# Substitutions in a nanobody modelled against a Mesorhizobium DUF982 domain-containing protein

Target sequence: MENPRFDNVITVRTDPAGGSITLADIAACTSFLLREWPGKRGDKHRAALQACSDASSGRKSADSARRAFVQAAREAGILINQ

Starting nanobody (VHH): EVQLVESGGGLVQPGGSLTLSCAASGSIVIFDVMAWYRQAPGKKRELVAGILIDGGTIYMDSVKGRFTISRDNAKNSVYLQMNSLRAEDTAVYYCAAYDFDSDDSEYWGQGTLVTVSS

A model of the two together, with the target as the first chain:
């Protein structure tokens, strides 16, 4: 199974100075969850990583990983646009 | 203090194989994620593969089917088996470990060079 891009990209805040990035696929979301995550990593952060793994392996859809990432970003207060 | 030490890099011909290893010292915690990143000259560091504490894996598209990440929690180690290597896999490979219960949750190794060249 291919790793499809998201139908709609996610935009998140990257630093207090107003930087942002757009995230369009599972690999980008995974890297952001690992390297660039601001603040505390709550339950939704763990759920997002698991969803990214499930989607990478084909056990669940890319959209399920996208939705889990959006929930984590909302919990962390960094979601700009979904 | 947590230290990650990579090994296994070297020069290999296209189509060849290498196994990278990374051992963590200075902590007995089992990391939430262990991962391999790579950085080629003039490019940004990029995630190659990650492995979650329960064994779930994530791979970048260009390495799926060629690379396999695994971990040994008893040895606090992560491995990357790289098969069917290509010139574009040439990079410094970095081990990373993540302890989400820690304030300073991200640890990096020094990097090990992989060169794929005929």
């Amino acid at each position: 199974m291919e790793n499809p891009r998201f139908d709609n990209v996610i935009t998140v805040r990257t630093d207090p100075a107003g930087g942002s990035i757009t995230l369009a696929d599972i690999a980008a979301c995974t890297s952001f969850l690992l390297r660039e995550w601001p603040g505390k990593r709550g339950d939704k952060h763990r759920a997002a990583l698991q969803a990214c793994s499930d989607a990478s392996s084909g056990r669940k859809s890319a959209d399920s990983a996208r939705r889990a990432f959006v929930q984590a970003a909302r919990e962390a207060g960094i979601l700009i646009n979904q | 203090e947590v230290q990650l030490v990579e090994s296994g890099g070297g020069l290999v011909q296209p189509g060849g194989s290498l196994t990278l290893s990374c051992a963590a010292s200075g902590s007995i915690v089992i990391f939430d994620v262990m991962a391999w990143y790579r950085q080629a000259p003039g490019k940004k560091r990029e995630l190659v593969a990650g492995i979650l504490i329960d064994g779930g894996t994530i791979y970048m598209d260009s390495v799926k089917g060629r690379f396999t990440i695994s971990r040994d929690n008893a040895k606090n180690s992560v491995y990357l088996q790289m098969n069917s290597l290509r010139a574009e896999d040439t990079a410094v490979y970095y081990c990373a470990a993540y302890d989400f219960d820690s304030d300073d949750s991200e640890y990096w190794g020094q990097g090990t060079l992989v060169t794929v060249s005929s």

The site was largely helical, including target residues T30 to R35 and H45 to S56, with R41 in a loop between them. The nanobody approached it with all three CDR loops and part of its framework. Numbering is sequential along each chain and follows no antibody scheme.

All structures and outcomes were computed, and none was tested experimentally. Each candidate was compared with the baseline, the best design up to that point.

## 1. Y98D

Y98D was expected to reduce affinity and was discarded. In CDR3, Y98 had rested against target L34, whereas the aspartate variant could not be placed reliably. A short, charged side chain was probably a poor partner for leucine.

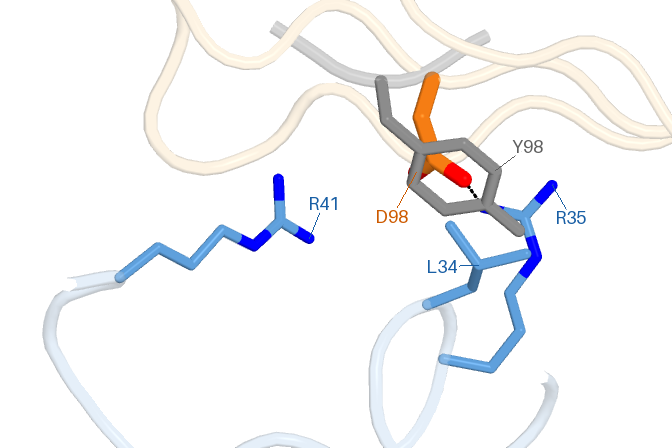
Y98D beside target L34, R35 and R41, with the old side chain in gray, the new in orange and target residues in blue. These views use one predicted model apiece and draw its polar contacts as dashes; the text follows the consensus of the predictions, so the two can differ.

## 2. D104P

The calculation favored D104P, which became the baseline. Neither residue at this CDR3 position kept contact with the target, so the contacts did not explain the gain. Proline may have stiffened the loop in a useful shape.

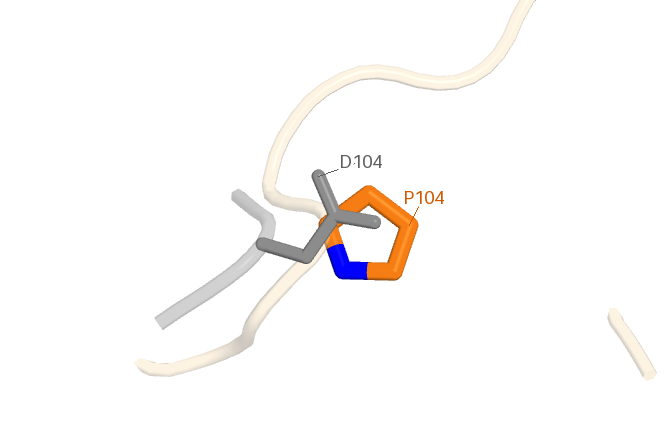
D104P, with no target residue near enough to be drawn.

## 3. V33Y/S105D

V33Y/S105D was strongly disfavored by the calculation and was dropped. V33 in CDR1 had touched target L34, and S105 in CDR3 had hydrogen-bonded to target R41. No dependable binding arrangement emerged for the pair. Tyrosine may have been too bulky, although neither substitution was tested alone.

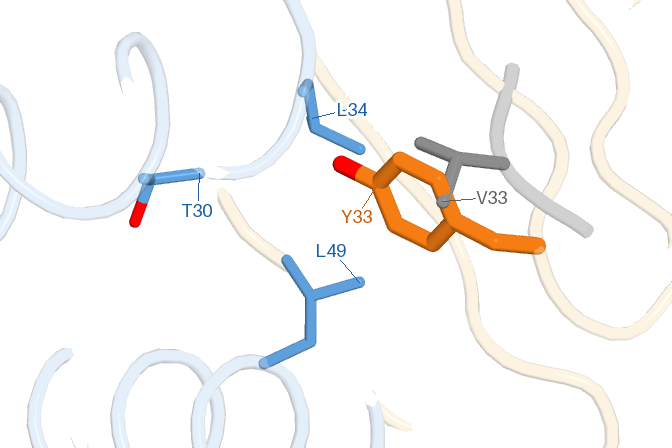
V33Y with target T30, L34 and L49.

## 4. V33F/F100Q

A large reduction in affinity was predicted for V33F/F100Q, and the baseline stood. F100 in CDR3 had lain against target L34, R41, H45 and L49, sharing L34 with binder V33. The candidate's position on the target was uncertain. Crowding at 33, loss of the nonpolar ring at 100, or both could have been responsible.

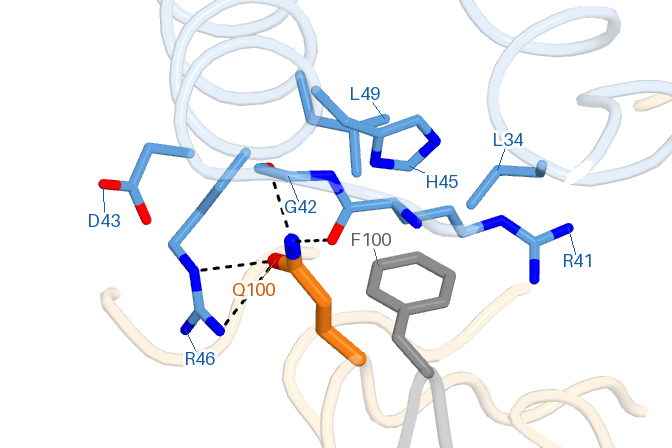
F100Q with target L34, R41, H45, R46 and L49.

## 5. Y98L

Y98L was expected to reduce affinity sharply and was not kept. Leucine still reached target L34, but binder I58 and Y59 lost their contacts with target S56, and binder D61 lost a hydrogen bond to the backbone of target N3. These losses suggested that the ring at 98 helped to seat the whole nanobody.

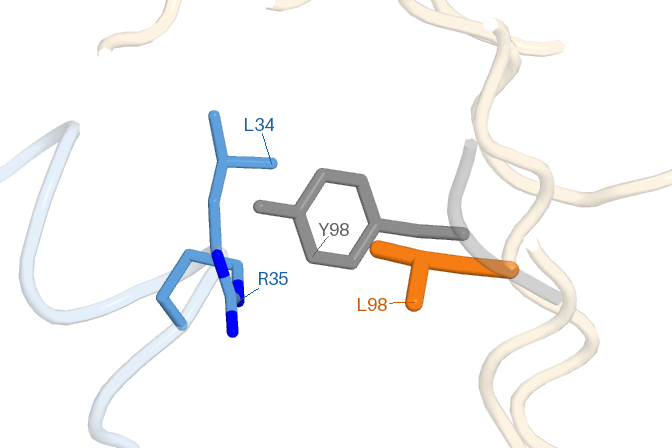
Y98L beside target L34 and R35.

## 6. Y98I

The calculation strongly disfavored Y98I, leaving the baseline unchanged. Where tyrosine had met target L34, isoleucine yielded no credible complex. Together with the leucine result, this implied that hydrophobicity alone was insufficient here.

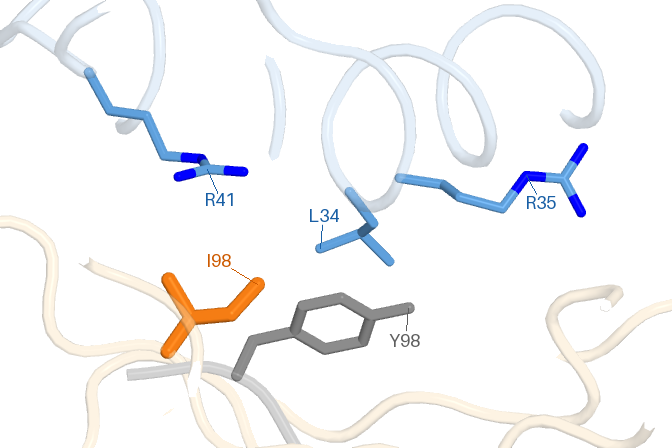
Y98I with target L34, R35 and R41.

## 7. D101N/S105A

D101N/S105A left predicted affinity about the same and was not adopted. N101 gave up the salt bridge to target R46, A105 only grazed target R41 where serine had formed a hydrogen bond, and binder D61 lost its bond to the backbone of target N3. These polar contacts appeared to contribute little overall, perhaps because water competed for them.

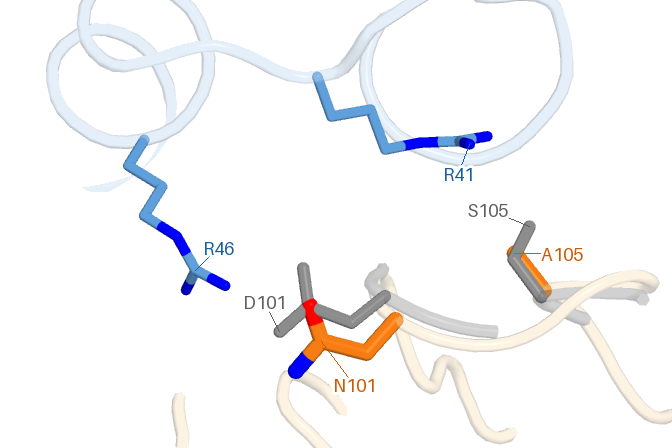
D101N/S105A with target R41 and R46.

## 8. I58M/Y98K

Reduced affinity was expected for I58M/Y98K, which was set aside. I58 in CDR2 had nestled among target T30, C52, S53 and S56, but methionine retained only S53. K98 still touched target L34 while bringing a positive charge near target R35. Binder L47, Y59 and D61 also lost contacts. Poorer packing and charge repulsion were both plausible causes.

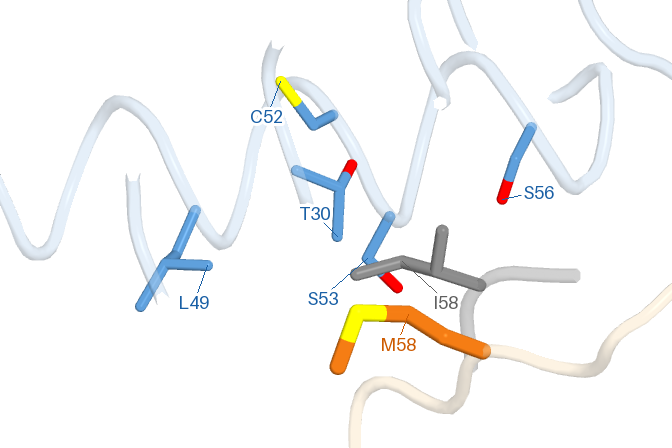
I58M among target T30, L49, C52, S53 and S56.

## 9. I58M/Y98A

I58M/Y98A was heavily disfavored by the calculation and was rejected. The baseline's contacts, I58 around target S53 and Y98 on target L34, gave way to an unreliable model. Because the preceding candidate also carried M58, the steeper decline pointed to alanine, presumably too short to cover L34.

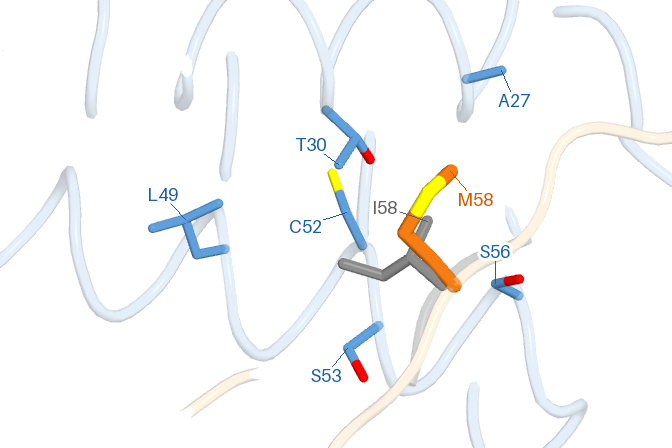
I58M with target A27, T30, L49, C52, S53 and S56.

## 10. D32N/S105K

D32N/S105K was expected to enhance affinity and joined D104P in the baseline. N32 in CDR1 lost the salt bridge to target R46, and K105 merely brushed target R41 in place of serine's hydrogen bond. In the framework, Y37 gained a hydrogen bond to target S31, while D61 lost its bond to the backbone of target N3. The local contacts did not account for the gain. A small shift in seating may have helped, but neither substitution could be credited separately.

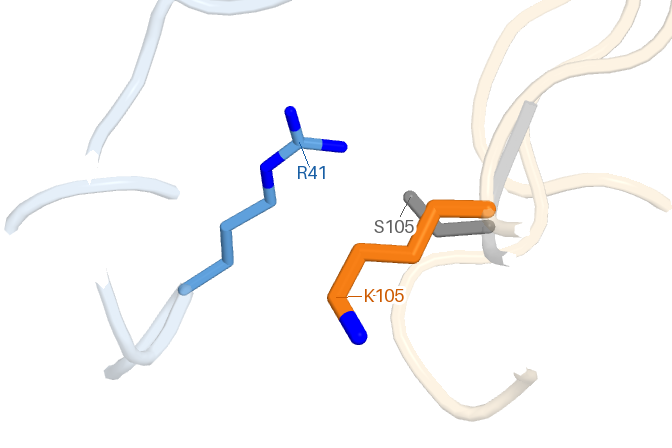
S105K beside target R41.

## 11. N32W/K105D

For N32W/K105D, the calculation indicated a large loss of affinity, so the baseline was retained. W32 leaned on target R46, where asparagine had held no stable contact, and D105 replaced lysine's glancing touch with a salt bridge to target R41. However, binder Y37 lost its bond to target S31, binder I58 left target C52, and binder L47 moved from target T30 to L34. The new contacts may have come at the expense of the fit along the helices.

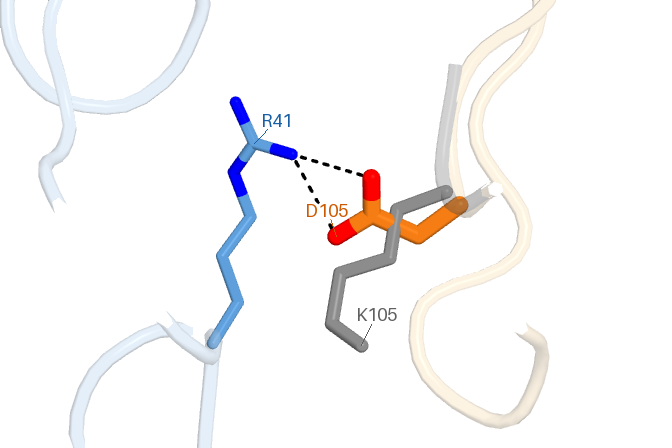
K105D near target R41, with the previous binder superimposed on the new pose.

## 12. I58F

I58F was disfavored by the calculation and was not carried forward. The ring kept target T30 and S53 and reached L34, but gave up C52 and S56. The bond between binder Y37 and target S31 also disappeared, and binder K105 approached the like-charged target R41. Phenylalanine was probably too large for the space isoleucine had filled.

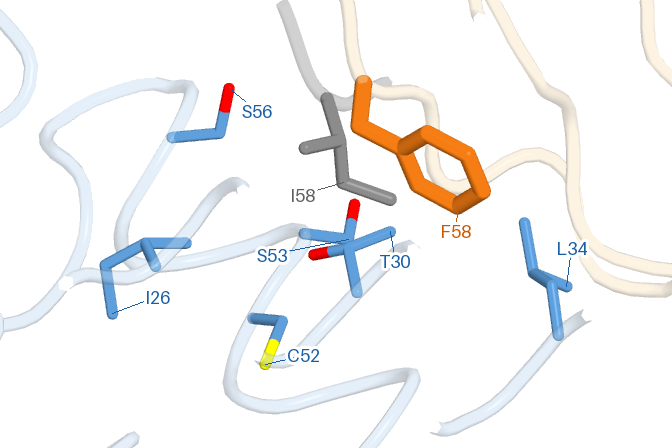
I58F among target I26, T30, L34, C52, S53 and S56.

## 13. V33I/I58H

Predicted affinity fell steeply with V33I/I58H, and the pair was discarded. The nanobody adopted a different orientation. I33 touched target L49 as well as L34, while H58 left target C52, S53 and S56 to lie against A27 and T30 and hydrogen-bond to S31. Either the extra bulk at 33 or the polar ring at 58 could have driven the move.

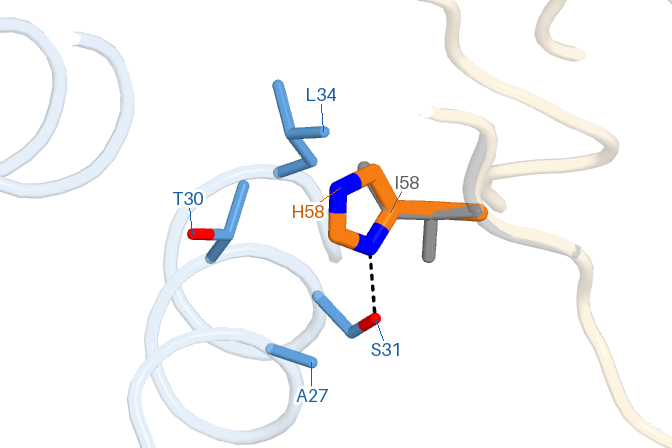
I58H with target A27, T30, S31 and L34, with the previous binder overlaid on the new pose.

## 14. Y98F

Enhanced affinity was expected for Y98F, which entered the baseline. Phenylalanine lay against target L34 and R35, just as tyrosine had in the preceding baseline, so the contacts offered no direct explanation. The ring apparently supplied the useful packing, and removing the hydroxyl may have lowered the cost of burying it.

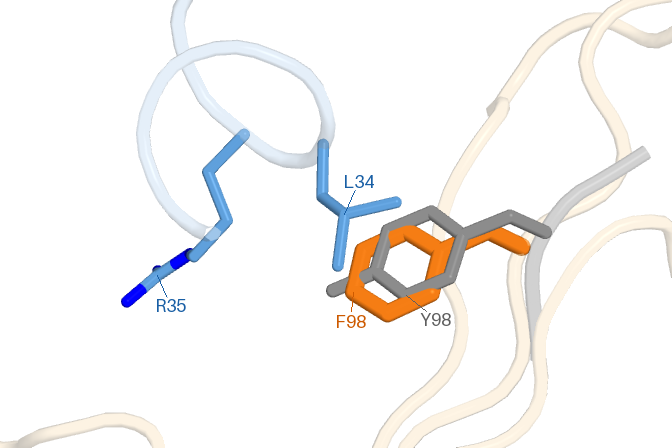
Y98F beside target L34 and R35.

## 15. I58Y

The calculation strongly disfavored I58Y, and isoleucine stayed. Tyrosine held target T30 and S56 and added A27, but lost C52 and S53. Binder Y37 came away from target S31, and a regained salt bridge between binder D101 and target R46 did not compensate. A large ring again seemed to disturb the fit.

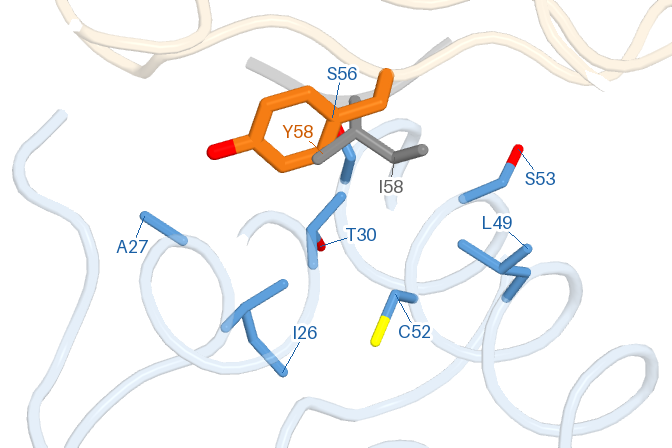
I58Y among target I26, A27, T30, L49, C52, S53 and S56.

## 16. I58V

With I58V, expected affinity was essentially unchanged, and the baseline was kept. Valine preserved isoleucine's contacts with target T30, C52, S53 and S56, while binder L47 additionally touched target S31. A compact, β-branched side chain appeared sufficient.

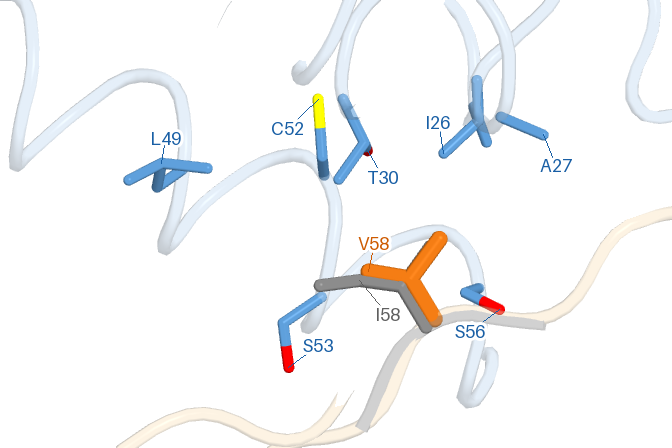
I58V among target I26, A27, T30, L49, C52, S53 and S56.

## Final design and interface preferences

The best design was candidate 14, carrying D32N/Y98F/D104P/S105K. The calculation favored it strongly over the starting nanobody, and its interface was predicted with confidence.

Final sequence: EVQLVESGGGLVQPGGSLTLSCAASGSIVIFNVMAWYRQAPGKKRELVAGILIDGGTIYMDSVKGRFTISRDNAKNSVYLQMNSLRAEDTAVYYCAAFDFDSDPKEYWGQGTLVTVSS

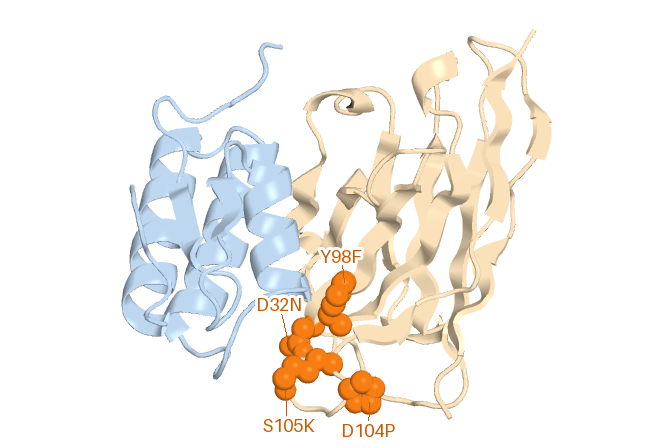
The final complex, with the target in pale blue, the binder in pale orange and side chains that differ from the start as orange spheres.

The predictions favored close nonpolar packing on the target's helices. Binder position 98 called for an aromatic ring, preferably phenylalanine, against target L34 and R35. Position 58 suited isoleucine or valine among target T30, C52, S53 and S56. Binder V33 and F100 were best retained around target L34, although they were changed only in double substitutions. Proline was favored at 104, and N32 and K105 were favored as a pair.

Untested binder residues completed the interface. Y37, E106 and W108 surrounded target R35, T57 hydrogen-bonded to target S53, and Y59 and K64 did so to target S56.

The predictions argued against aliphatic or charged residues at 98, rings at 58 and, less certainly, larger side chains at 33 or aspartate at 105. Salt bridges to target R41 or R46 brought no evident advantage, and preserving the fit along the helices appeared to matter more.